Variants of an antibody Fv against a Bola-like protein

The starting design is a 223-residue antibody Fv modelled against a fungal Bola-like protein, with its loops spread over helices, strands and connecting loops of the target. Structures and the effect of each mutation on binding are computed, not measured.

Target sequence: MLKYNSVVKQLSKRLYSMSSQEQYIYDKITKQLNPKSLQVADISGGCGSMFSIQVSSEKFKGLSIVKQHKLVNEILKDDIGKWHGLQLKTSSKV

Starting design: VH: QVQLQESGPGLVKPSETLSLTCTVSGFSISGSTWHWVRQAPGKGLEWLGVIDGNGNPYYNTPFTSRLTISVDTSKNQFSLKLSSVTAADTAVYYCARMYNLALDHWGQGTLVTVSS VL: EIVLTQSPDFQSVTPKEKVTITCRASQSLSIYLHWYQQKPDQSPKLLIKHVDTLESGIPSRFSGSGSGTDFTLTINSLEAEDAATYYCQQPTDPPNTFGQGTKLEIK

Predicted complex (target, then binder):
């Protein structure tokens, strides 16, 4: 499964730009966190109900991992209400 | 005030279909995701599946062939059908709302007994 | 599938004592680890969401902590009304899963 997931992920990047909802989430996080890196993916097959988000930002410096995640959750509070899953990774590395 | 209430028959014969409805009041069903959870007598909680406000379901693996969850936005209801039931499906069935990724409101639960 | 393993399965506790219940995840989680209380013949009730945020109306003697794979529910001064079964739960990776439960009884 790891090999399959890796291949599928690579093909998806080649074939698709971000969806409008992925772009909306991306822009919202970018505005608030000015991230060094940010990836946003709808992992619900295009239904917009489950996301994977990876973000690194200097604004996370000095925050515990739980506080970093809560900051992202607060930024997305109006969006998450309609989701049933979120895979979230954060880093303070510049 | 968000409230959820399960309804449906409490007795179902083996091999038949268990059918339940959850009526939601105080919140639009399109605004959250809606879950079914069951609990066999003396056992823990078992997550069955979810449906979003657009009617897209996701089912727990053991139930993918027997479970259908649907939503009726005009009635502000969502429902569960579980086909080909056996005694192992005897449980209290709960409906629940997930908001901000937590199950913050639960129905009172309804016992469904599978018996001849 | 993410397995949540609680410890202990059962604990008999004296009122006013501190109680600690642990939940260990088979994979690293984000903050989406929640605790529910279920009293006999009642529906589960959300106690703590997002690791350590108390749900409205929940007494301050309840607290949550942890990150990654190890999470803890603490009751700092047990009251008789806290006799219940406690479950942790995650929605991070479907299927959503619950821990097996921890039953607390009063001595």
């Amino acid at each position: 499964m790891l090999k399959y997931n890796s291949v599928v992920k690579q093909l998806s990047k080649r074939l698709y730009s971000m969806s409008s909802q992925e772009q909306y989430i991306y822009d919202k996080i970018t505005k608030q966190l000015n991230p060094k890196s940010l990836q946003v993916a709808d992992i619900s097959g295009g239904c917009g109900s489950m996301f994977s988000i990876q973000v690194s930002s200097e604004k996370f410096k000095g925050l515990s991992i739980v506080k970093q995640h809560k900051l992202v959750n607060e930024i997305l509070k109006d969006d998450i209400g309609k989701w049933h899953g979120l895979q979230l990774k954060t880093s303070s590395k510049v | 005030q968000v409230q959820l209430q399960e309804s449906g028959p409490g007795l179902v014969k083996p091999s038949e279909t268990l059918s339940l409805t959850c009526t939601v009041s105080g919140f639009s069903i399109s605004g959250s995701t809606w879950h079914w959870v069951r609990q066999a007598p003396g056992k823990g909680l078992e997550w069955l599946g979810v449906i979003d406000g657009n009617g897209n379901p996701y089912y727990n693996t053991p139930f993918t062939s027997r479970l259908t969850i649907s939503v009726d936005t005009s009635k502000n209801q969502f429902s569960l059908k579980l086909s080909s039931v056996t005694a192992a499906d005897t449980a209290v069935y709960y409906c629940a709302r997930m908001y901000n990724l937590a199950l913050d409101h639960w129905g009172q639960g309804t016992l469904v007994t599978v018996s001849s | 599938e993410i397995v949540l393993t609680q410890s202990p399965d059962f604990q008999s506790v004296t009122p006013k004592e501190k109680v600690t219940i642990t939940c260990r995840a088979s994979q690293s989680l984000s903050i989406y680890l929640h605790w529910y209380q279920q009293k006999p013949d009642q529906s589960p009730k959300l106690l703590i969401k997002h690791v350590d945020t108390l749900e409205s109306g929940i007494p301050s003697r309840f607290s949550g902590s942890g990150s990654g794979t190890d999470f803890t529910l603490t009751i700092n001064s047990l009251e008789a009304e806290d006799a219940a079964t406690y479950y942790c739960q995650q929605p991070t990776d479907p299927p959503n899963t619950f821990g097996q439960g921890t039953k607390l009884e009063i001595k």

Binder residues carry H: for the heavy chain or L: for the light chain, and residues without a prefix belong to the target. Numbering is sequential along each chain and follows no antibody scheme.

The heavy chain gathers around the target loop bearing Trp83 and His84, with H:Leu101 also reaching Ile80, Gly85 and Leu86. On the light chain, L:Ile31 lies along the helix from Val66 to Asn73, L:Tyr32 hydrogen-bonds to Asn73, and L:Asp52 and L:Thr53 engage Lys70. CDR-L3 meets the strand residues Met50 and Gln87. Each candidate is made from the current lead and compared with it, beginning with this design.

H:N56M with H:M98I, applied to this binder, is predicted to yield a far looser complex. In the lead, H:Asn56 of CDR-H2 rests against Cys47, and H:Met98 of CDR-H3 against His84. The candidate has no reliable placement, so its contacts are unknown. Branched isoleucine may fit beside the histidine less easily than flexible methionine, but the two mutations cannot be separated.

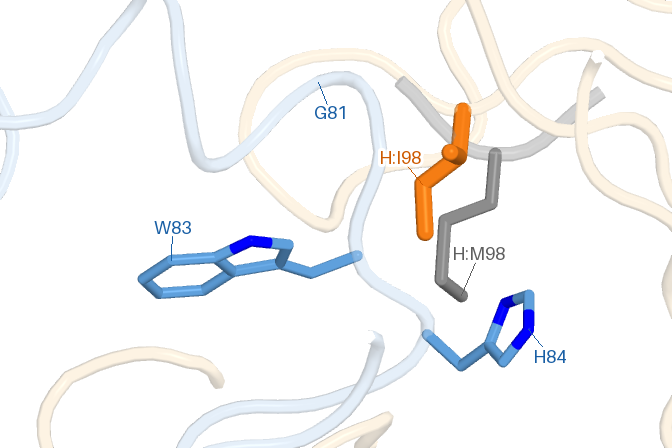
H:M98I is shown near Gly81, Trp83 and His84, with the old side chain gray, the new one orange and target residues blue. In every panel, a dashed line is a polar contact in that particular model; the text counts only contacts that most of the models share.

The pair H:Y99T and H:N100D falls far below the current lead in predicted binding. Within CDR-H3, H:Tyr99 lies over Gly81, while H:Asn100 only grazes Asn73, Ile80 and Gly81. No dependable pose emerges afterwards. Losing a broad ring over glycine could be costly, as could adding a charge at the interface.

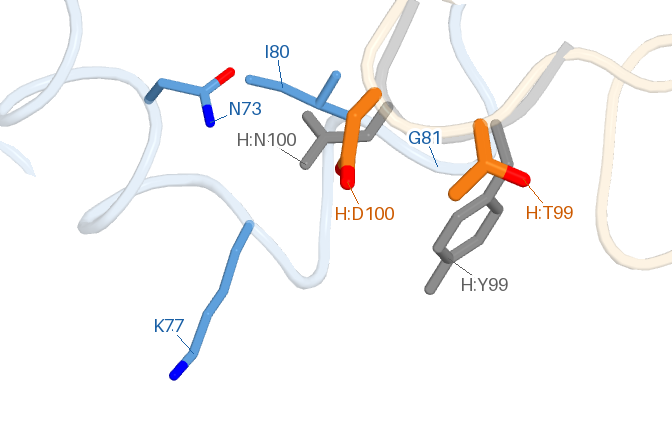
H:Y99T and H:N100D are laid onto the lead's pose beside Asn73, Lys77, Ile80 and Gly81.

For this binder, H:N100S alone is expected to hinder binding severely. The model cannot place the serine variant with confidence, and the asparagine's faint contacts do not explain so large a loss. Its amide may help to hold CDR-H3 in shape.

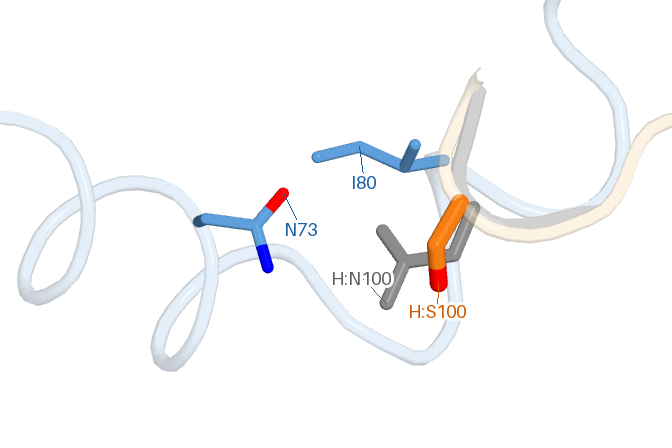
H:N100S is overlaid on the lead's pose near Asn73 and Ile80.

For the H:N100L candidate, the modelled interface binds far worse. Leucine is close to asparagine in size but has no side-chain hydrogen-bonding groups, and its position relative to Asn73 and Ile80 is uncertain. Together with the serine result, this suggests a need for both the shape and the polarity of asparagine.

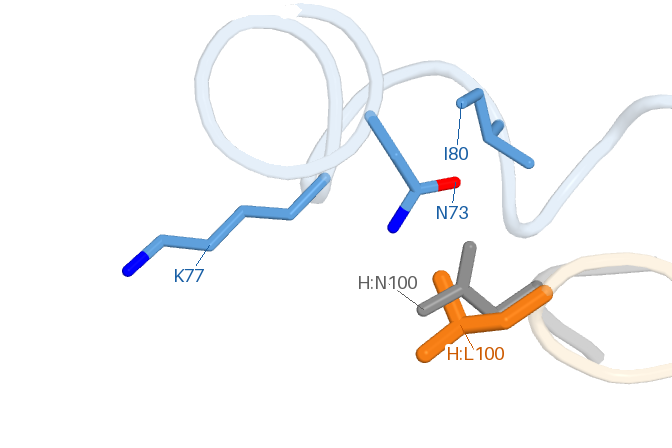
H:N100L is overlaid on the lead's pose near Asn73, Lys77 and Ile80.

L:P94L amounts to a predicted loss for binding. L:Pro94 in CDR-L3 sits against Met50, whereas the leucine variant has no well-defined pose. Since leucine is also nonpolar, proline's compact ring or its restraint on the backbone may be what counts.

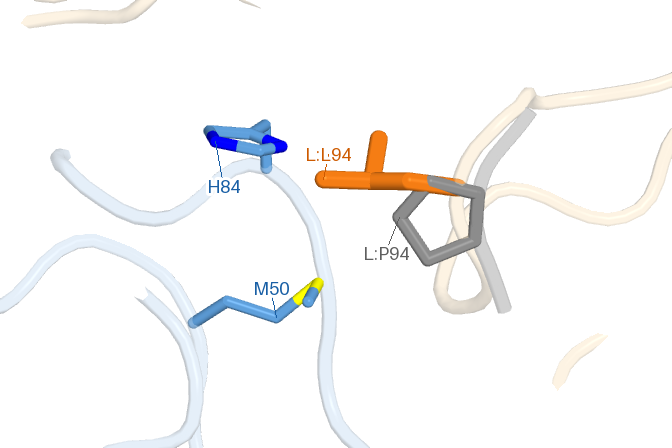
L:P94L is laid onto the lead's pose beside Met50 and His84.

Introducing L:T92M gives what is computed to be a much weaker binder. L:Thr92, also in CDR-L3, contacts Gln87, and no trustworthy contacts are available for methionine. A short, branched side chain plausibly suits this close approach to a target strand better than a long one.

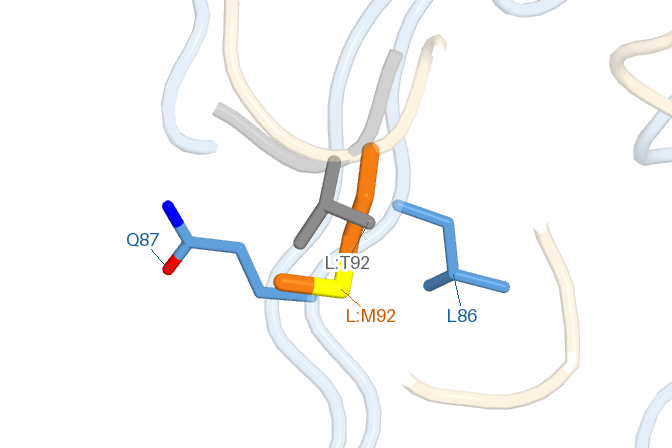
L:T92M is shown with Leu86 and Gln87.

Combined, H:N100S and L:T92N underperform the current lead by a wide predicted margin. They alter the residues next to Ile80 and Gln87, respectively, and leave the binding mode unresolved. H:N100S already causes a large loss alone, so the result says little about L:T92N.

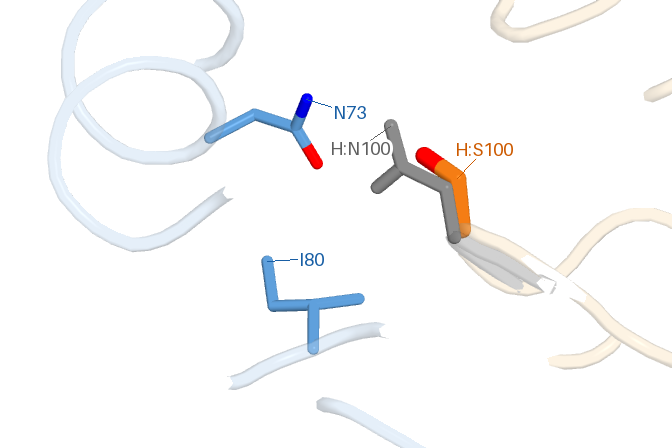
H:N100S from this pair is laid onto the lead's pose near Asn73 and Ile80.

H:M98F with H:L101S is predicted to impair binding greatly. The first enlarges the side chain against His84, and the second removes a leucine that spans Ile80 and the stretch from Trp83 to Leu86. The candidate cannot be positioned reliably. Crowding, lost nonpolar surface or both could be responsible.

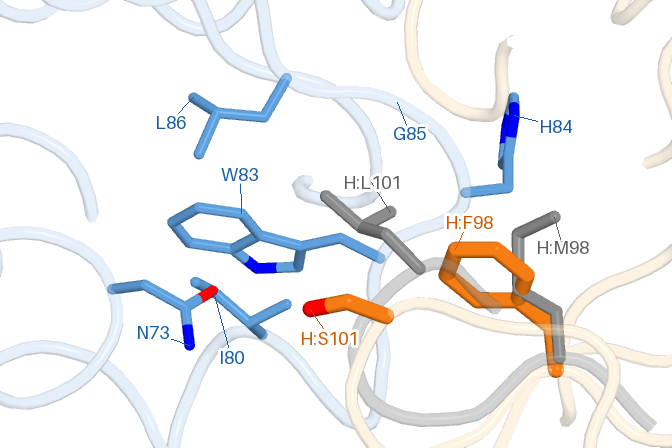
H:M98F and H:L101S are overlaid on the lead's pose among Asn73, Ile80, Trp83, His84, Gly85 and Leu86.

With L:P91S, the modelled interface binds better, and this candidate becomes the current lead. Proline and serine at this CDR-L3 position both merely brush His84, Gly85 and Leu86, and L:Ser30 loses its contact with His69. The contacts therefore do not explain the gain. Releasing proline's backbone constraint may let the loop settle more favorably.

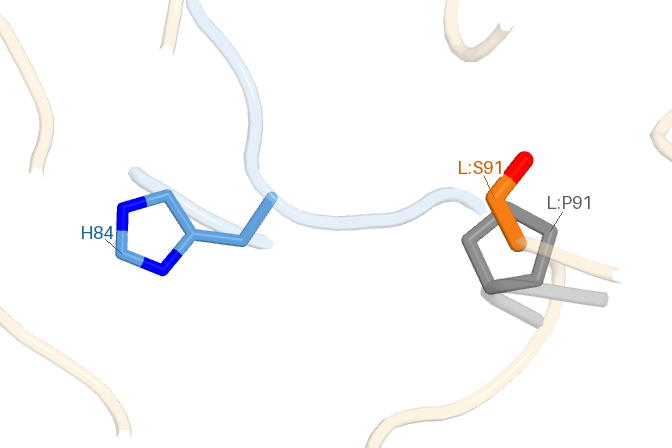
L:P91S is shown beside His84.

H:T33Y with L:P94A represents a large loss in computed binding. In the current lead, H:Thr33 of CDR-H1 lies against Lys82 and L:Pro94 against Met50, but the candidate's pose is uncertain. Tyrosine may be too bulky, and alanine gives up the proline ring, though neither effect is isolated here.

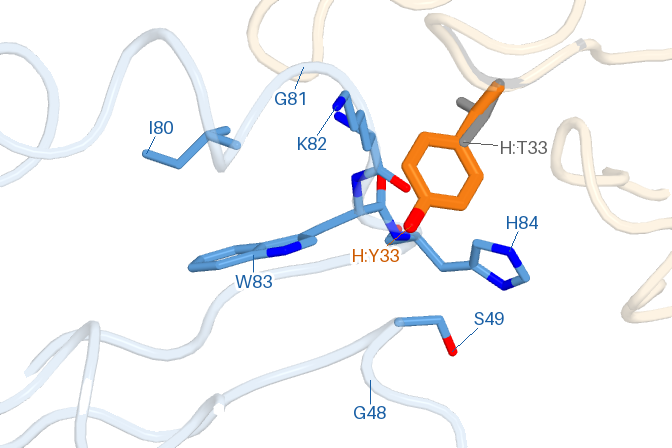
H:T33Y is laid onto the lead's pose near Gly48, Ser49 and the segment from Ile80 to His84.

L:T53V, applied to the lead, yields a far looser binder in the prediction. L:Thr53 in CDR-L2 hydrogen-bonds to Lys70. Valine keeps nearly the same shape but replaces the hydroxyl with a methyl group. Loss of that bond is a likely cause, although there is no dependable pose to confirm it.

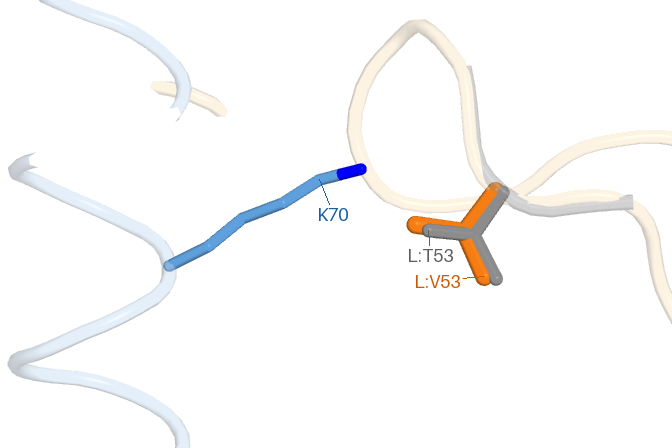
L:T53V is overlaid on the lead's pose next to Lys70.

H:S32G roughly matches the current lead in predicted binding and is not carried forward. This CDR-H1 residue skims Gly81 as either serine or glycine, which suggests that the hydroxyl contributes little.

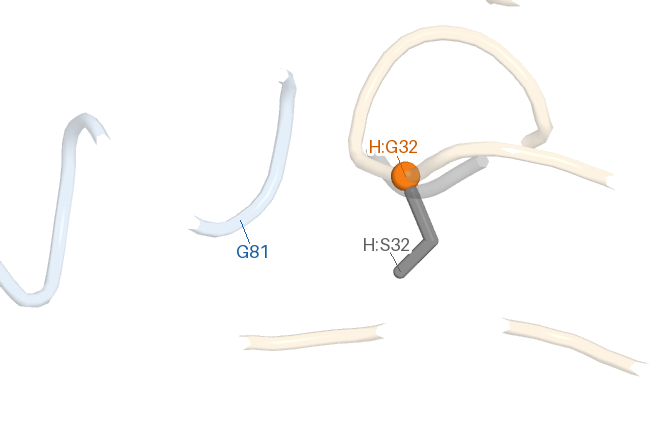
H:S32G is shown near Gly81.

For this binder, H:Y59N with H:L101D is expected to hinder binding. Position H:59 in CDR-H2 has no persistent target contact before or after. H:Leu101 lies against Ile80, Gly85 and Leu86, whereas H:Asp101 forms a salt bridge with Lys13 in a different pose. A carboxylate probably suits the original nonpolar patch poorly, though H:Y59N may also contribute.

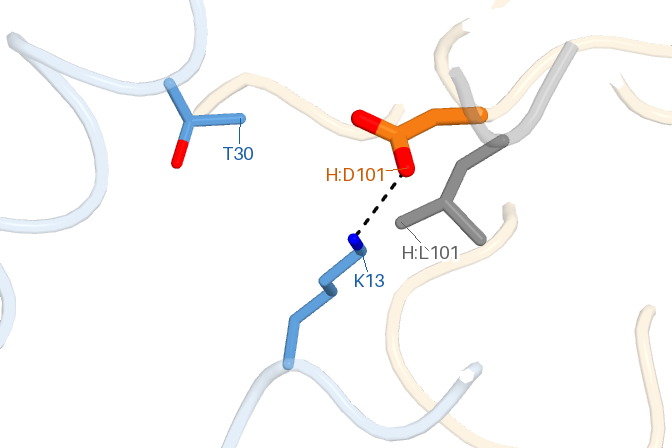
H:L101D is shown near target residues Lys13 and Thr30, with the old binder laid onto the new pose.

The candidate carrying H:S30M and H:S32A is modelled to bind better and becomes the current lead, retaining L:P91S. In CDR-H1, H:Ser30 has no lasting target contact, while methionine just reaches Lys82. H:Ala32 grazes Gly81 much as serine does. These marginal contacts do not clearly account for the gain, and neither mutation can be credited alone.

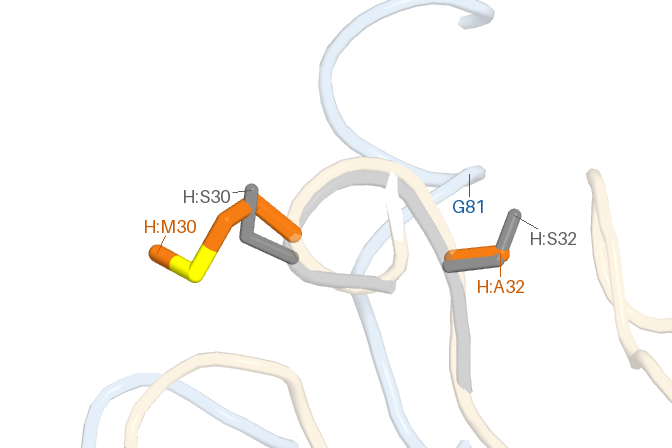
H:S30M and H:S32A are shown with Gly81.

Taken together, H:V50T and L:H50Q are a predicted loss for binding. In CDR-H2, threonine keeps valine's contact with His84. In CDR-L2, histidine's light contact with Lys70 and Asn73 gives way to a backbone hydrogen bond to Lys70 and a hydrogen bond to Asn73. However, H:Asp52 loses the hydrogen bond it makes to His84 in the lead, which may outweigh these additions.

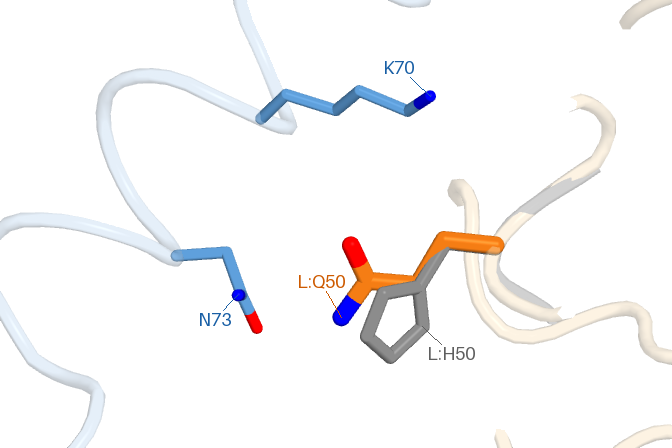
L:H50Q is shown with Lys70 and Asn73.

L:D93L is predicted to yield a tighter binder and is carried into the current lead. L:Asp93 in CDR-L3 touches Met50 and hydrogen-bonds to Gln87, while leucine simply rests against Gln87. Elsewhere, L:Ser30 now contacts Leu88 and hydrogen-bonds to its backbone. The gain may reflect this closer fit to the strand, along with the lower cost of burying an uncharged side chain.

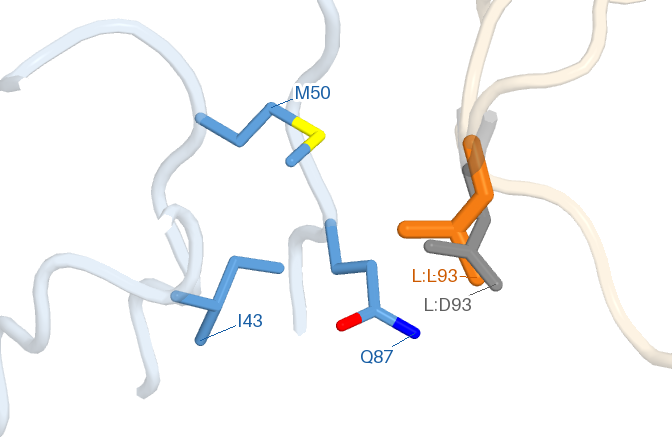
L:D93L is shown among Ile43, Met50 and Gln87.

H:V50Y underperforms the current lead in computed binding. Tyrosine keeps valine's contact with His84 and adds a hydrogen bond to it. H:Asn100 also gains a bond to the Gly81 backbone and H:Leu101 reaches His84, while H:Thr33 loses Lys82. The added contacts do not explain a decline, but accommodating the large ring may strain neighboring loops.

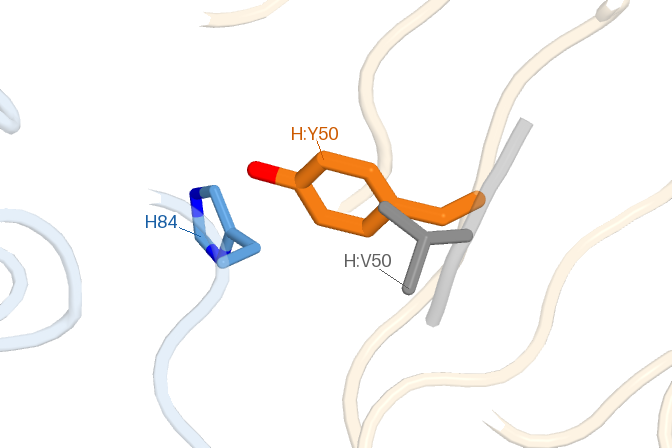
H:V50Y is shown beside His84.

For this binder, H:L101T is predicted to weaken binding sharply. Leucine covers Ile80, Gly85 and Leu86, whereas threonine scarcely reaches Ile80. New backbone hydrogen bonds link H:Thr33 to Gly81 and H:Asn56 to His84, but the H:Asp52 bond to His84 disappears, as does the packing of H:Tyr99 against Gly81 and of L:Ser30 against Leu88. Leucine's nonpolar bulk appears to seat the wider interface, consistent with the losses in the pairs containing serine or aspartate here.

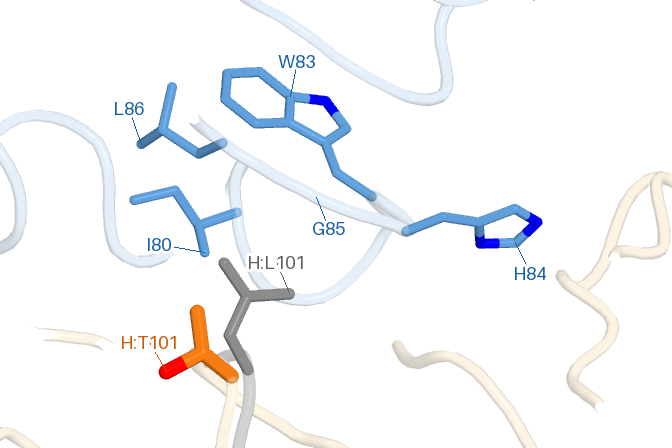
H:L101T is shown with Ile80, Trp83, His84, Gly85 and Leu86.

The best design overall carries H:S30M, H:S32A, L:P91S and L:D93L. Its predicted binding is far better than that of the start, and its interface is modelled with confidence.

Final design: VH: QVQLQESGPGLVKPSETLSLTCTVSGFSIMGATWHWVRQAPGKGLEWLGVIDGNGNPYYNTPFTSRLTISVDTSKNQFSLKLSSVTAADTAVYYCARMYNLALDHWGQGTLVTVSS VL: EIVLTQSPDFQSVTPKEKVTITCRASQSLSIYLHWYQQKPDQSPKLLIKHVDTLESGIPSRFSGSGSGTDFTLTINSLEAEDAATYYCQQSTLPPNTFGQGTKLEIK

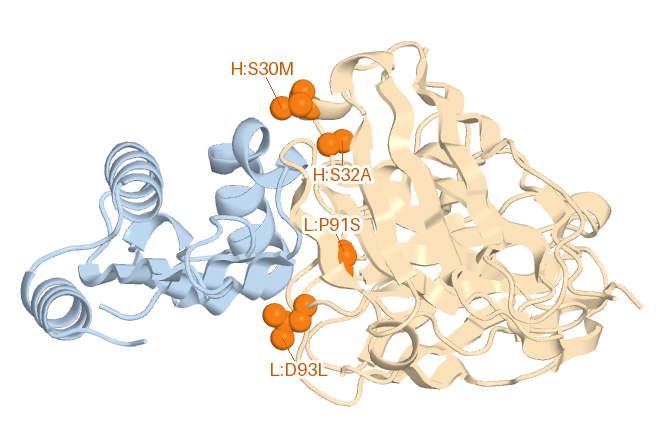
The final complex is shown with the target pale blue, the binder pale orange and the side chains that differ from the start as orange spheres.

Against this target, the predictions favor a nonpolar leucine at H:101 over Ile80, Gly85 and Leu86, with asparagine at H:100 despite its sparse contacts. The best design also keeps the ring of H:Tyr99 over Gly81 and surrounds His84 with compact H:Val50, hydrogen-bonding H:Asp52 and L:Pro94, which also meets Met50. Along the helix, nonpolar L:Ile31 is accompanied by polar partners: L:Tyr32 for Asn73, and the L:Asp52 carboxylate and L:Thr53 hydroxyl for Lys70.

At the strand from Leu86 to Leu88, the favored arrangement has serine at L:91, threonine at L:92 and leucine at L:93, with L:Thr92 and L:Ser30 bonding to the target backbone. Methionine at H:30 and alanine at H:32 are supported only as a pair. The predictions argue against small or charged residues at H:101, replacing H:Asn100 or L:Pro94, removing the L:Thr53 hydroxyl, and adding bulk at H:50 or L:92. They also caution against judging a mutation by its new hydrogen bonds alone, since these can come with losses elsewhere in the interface.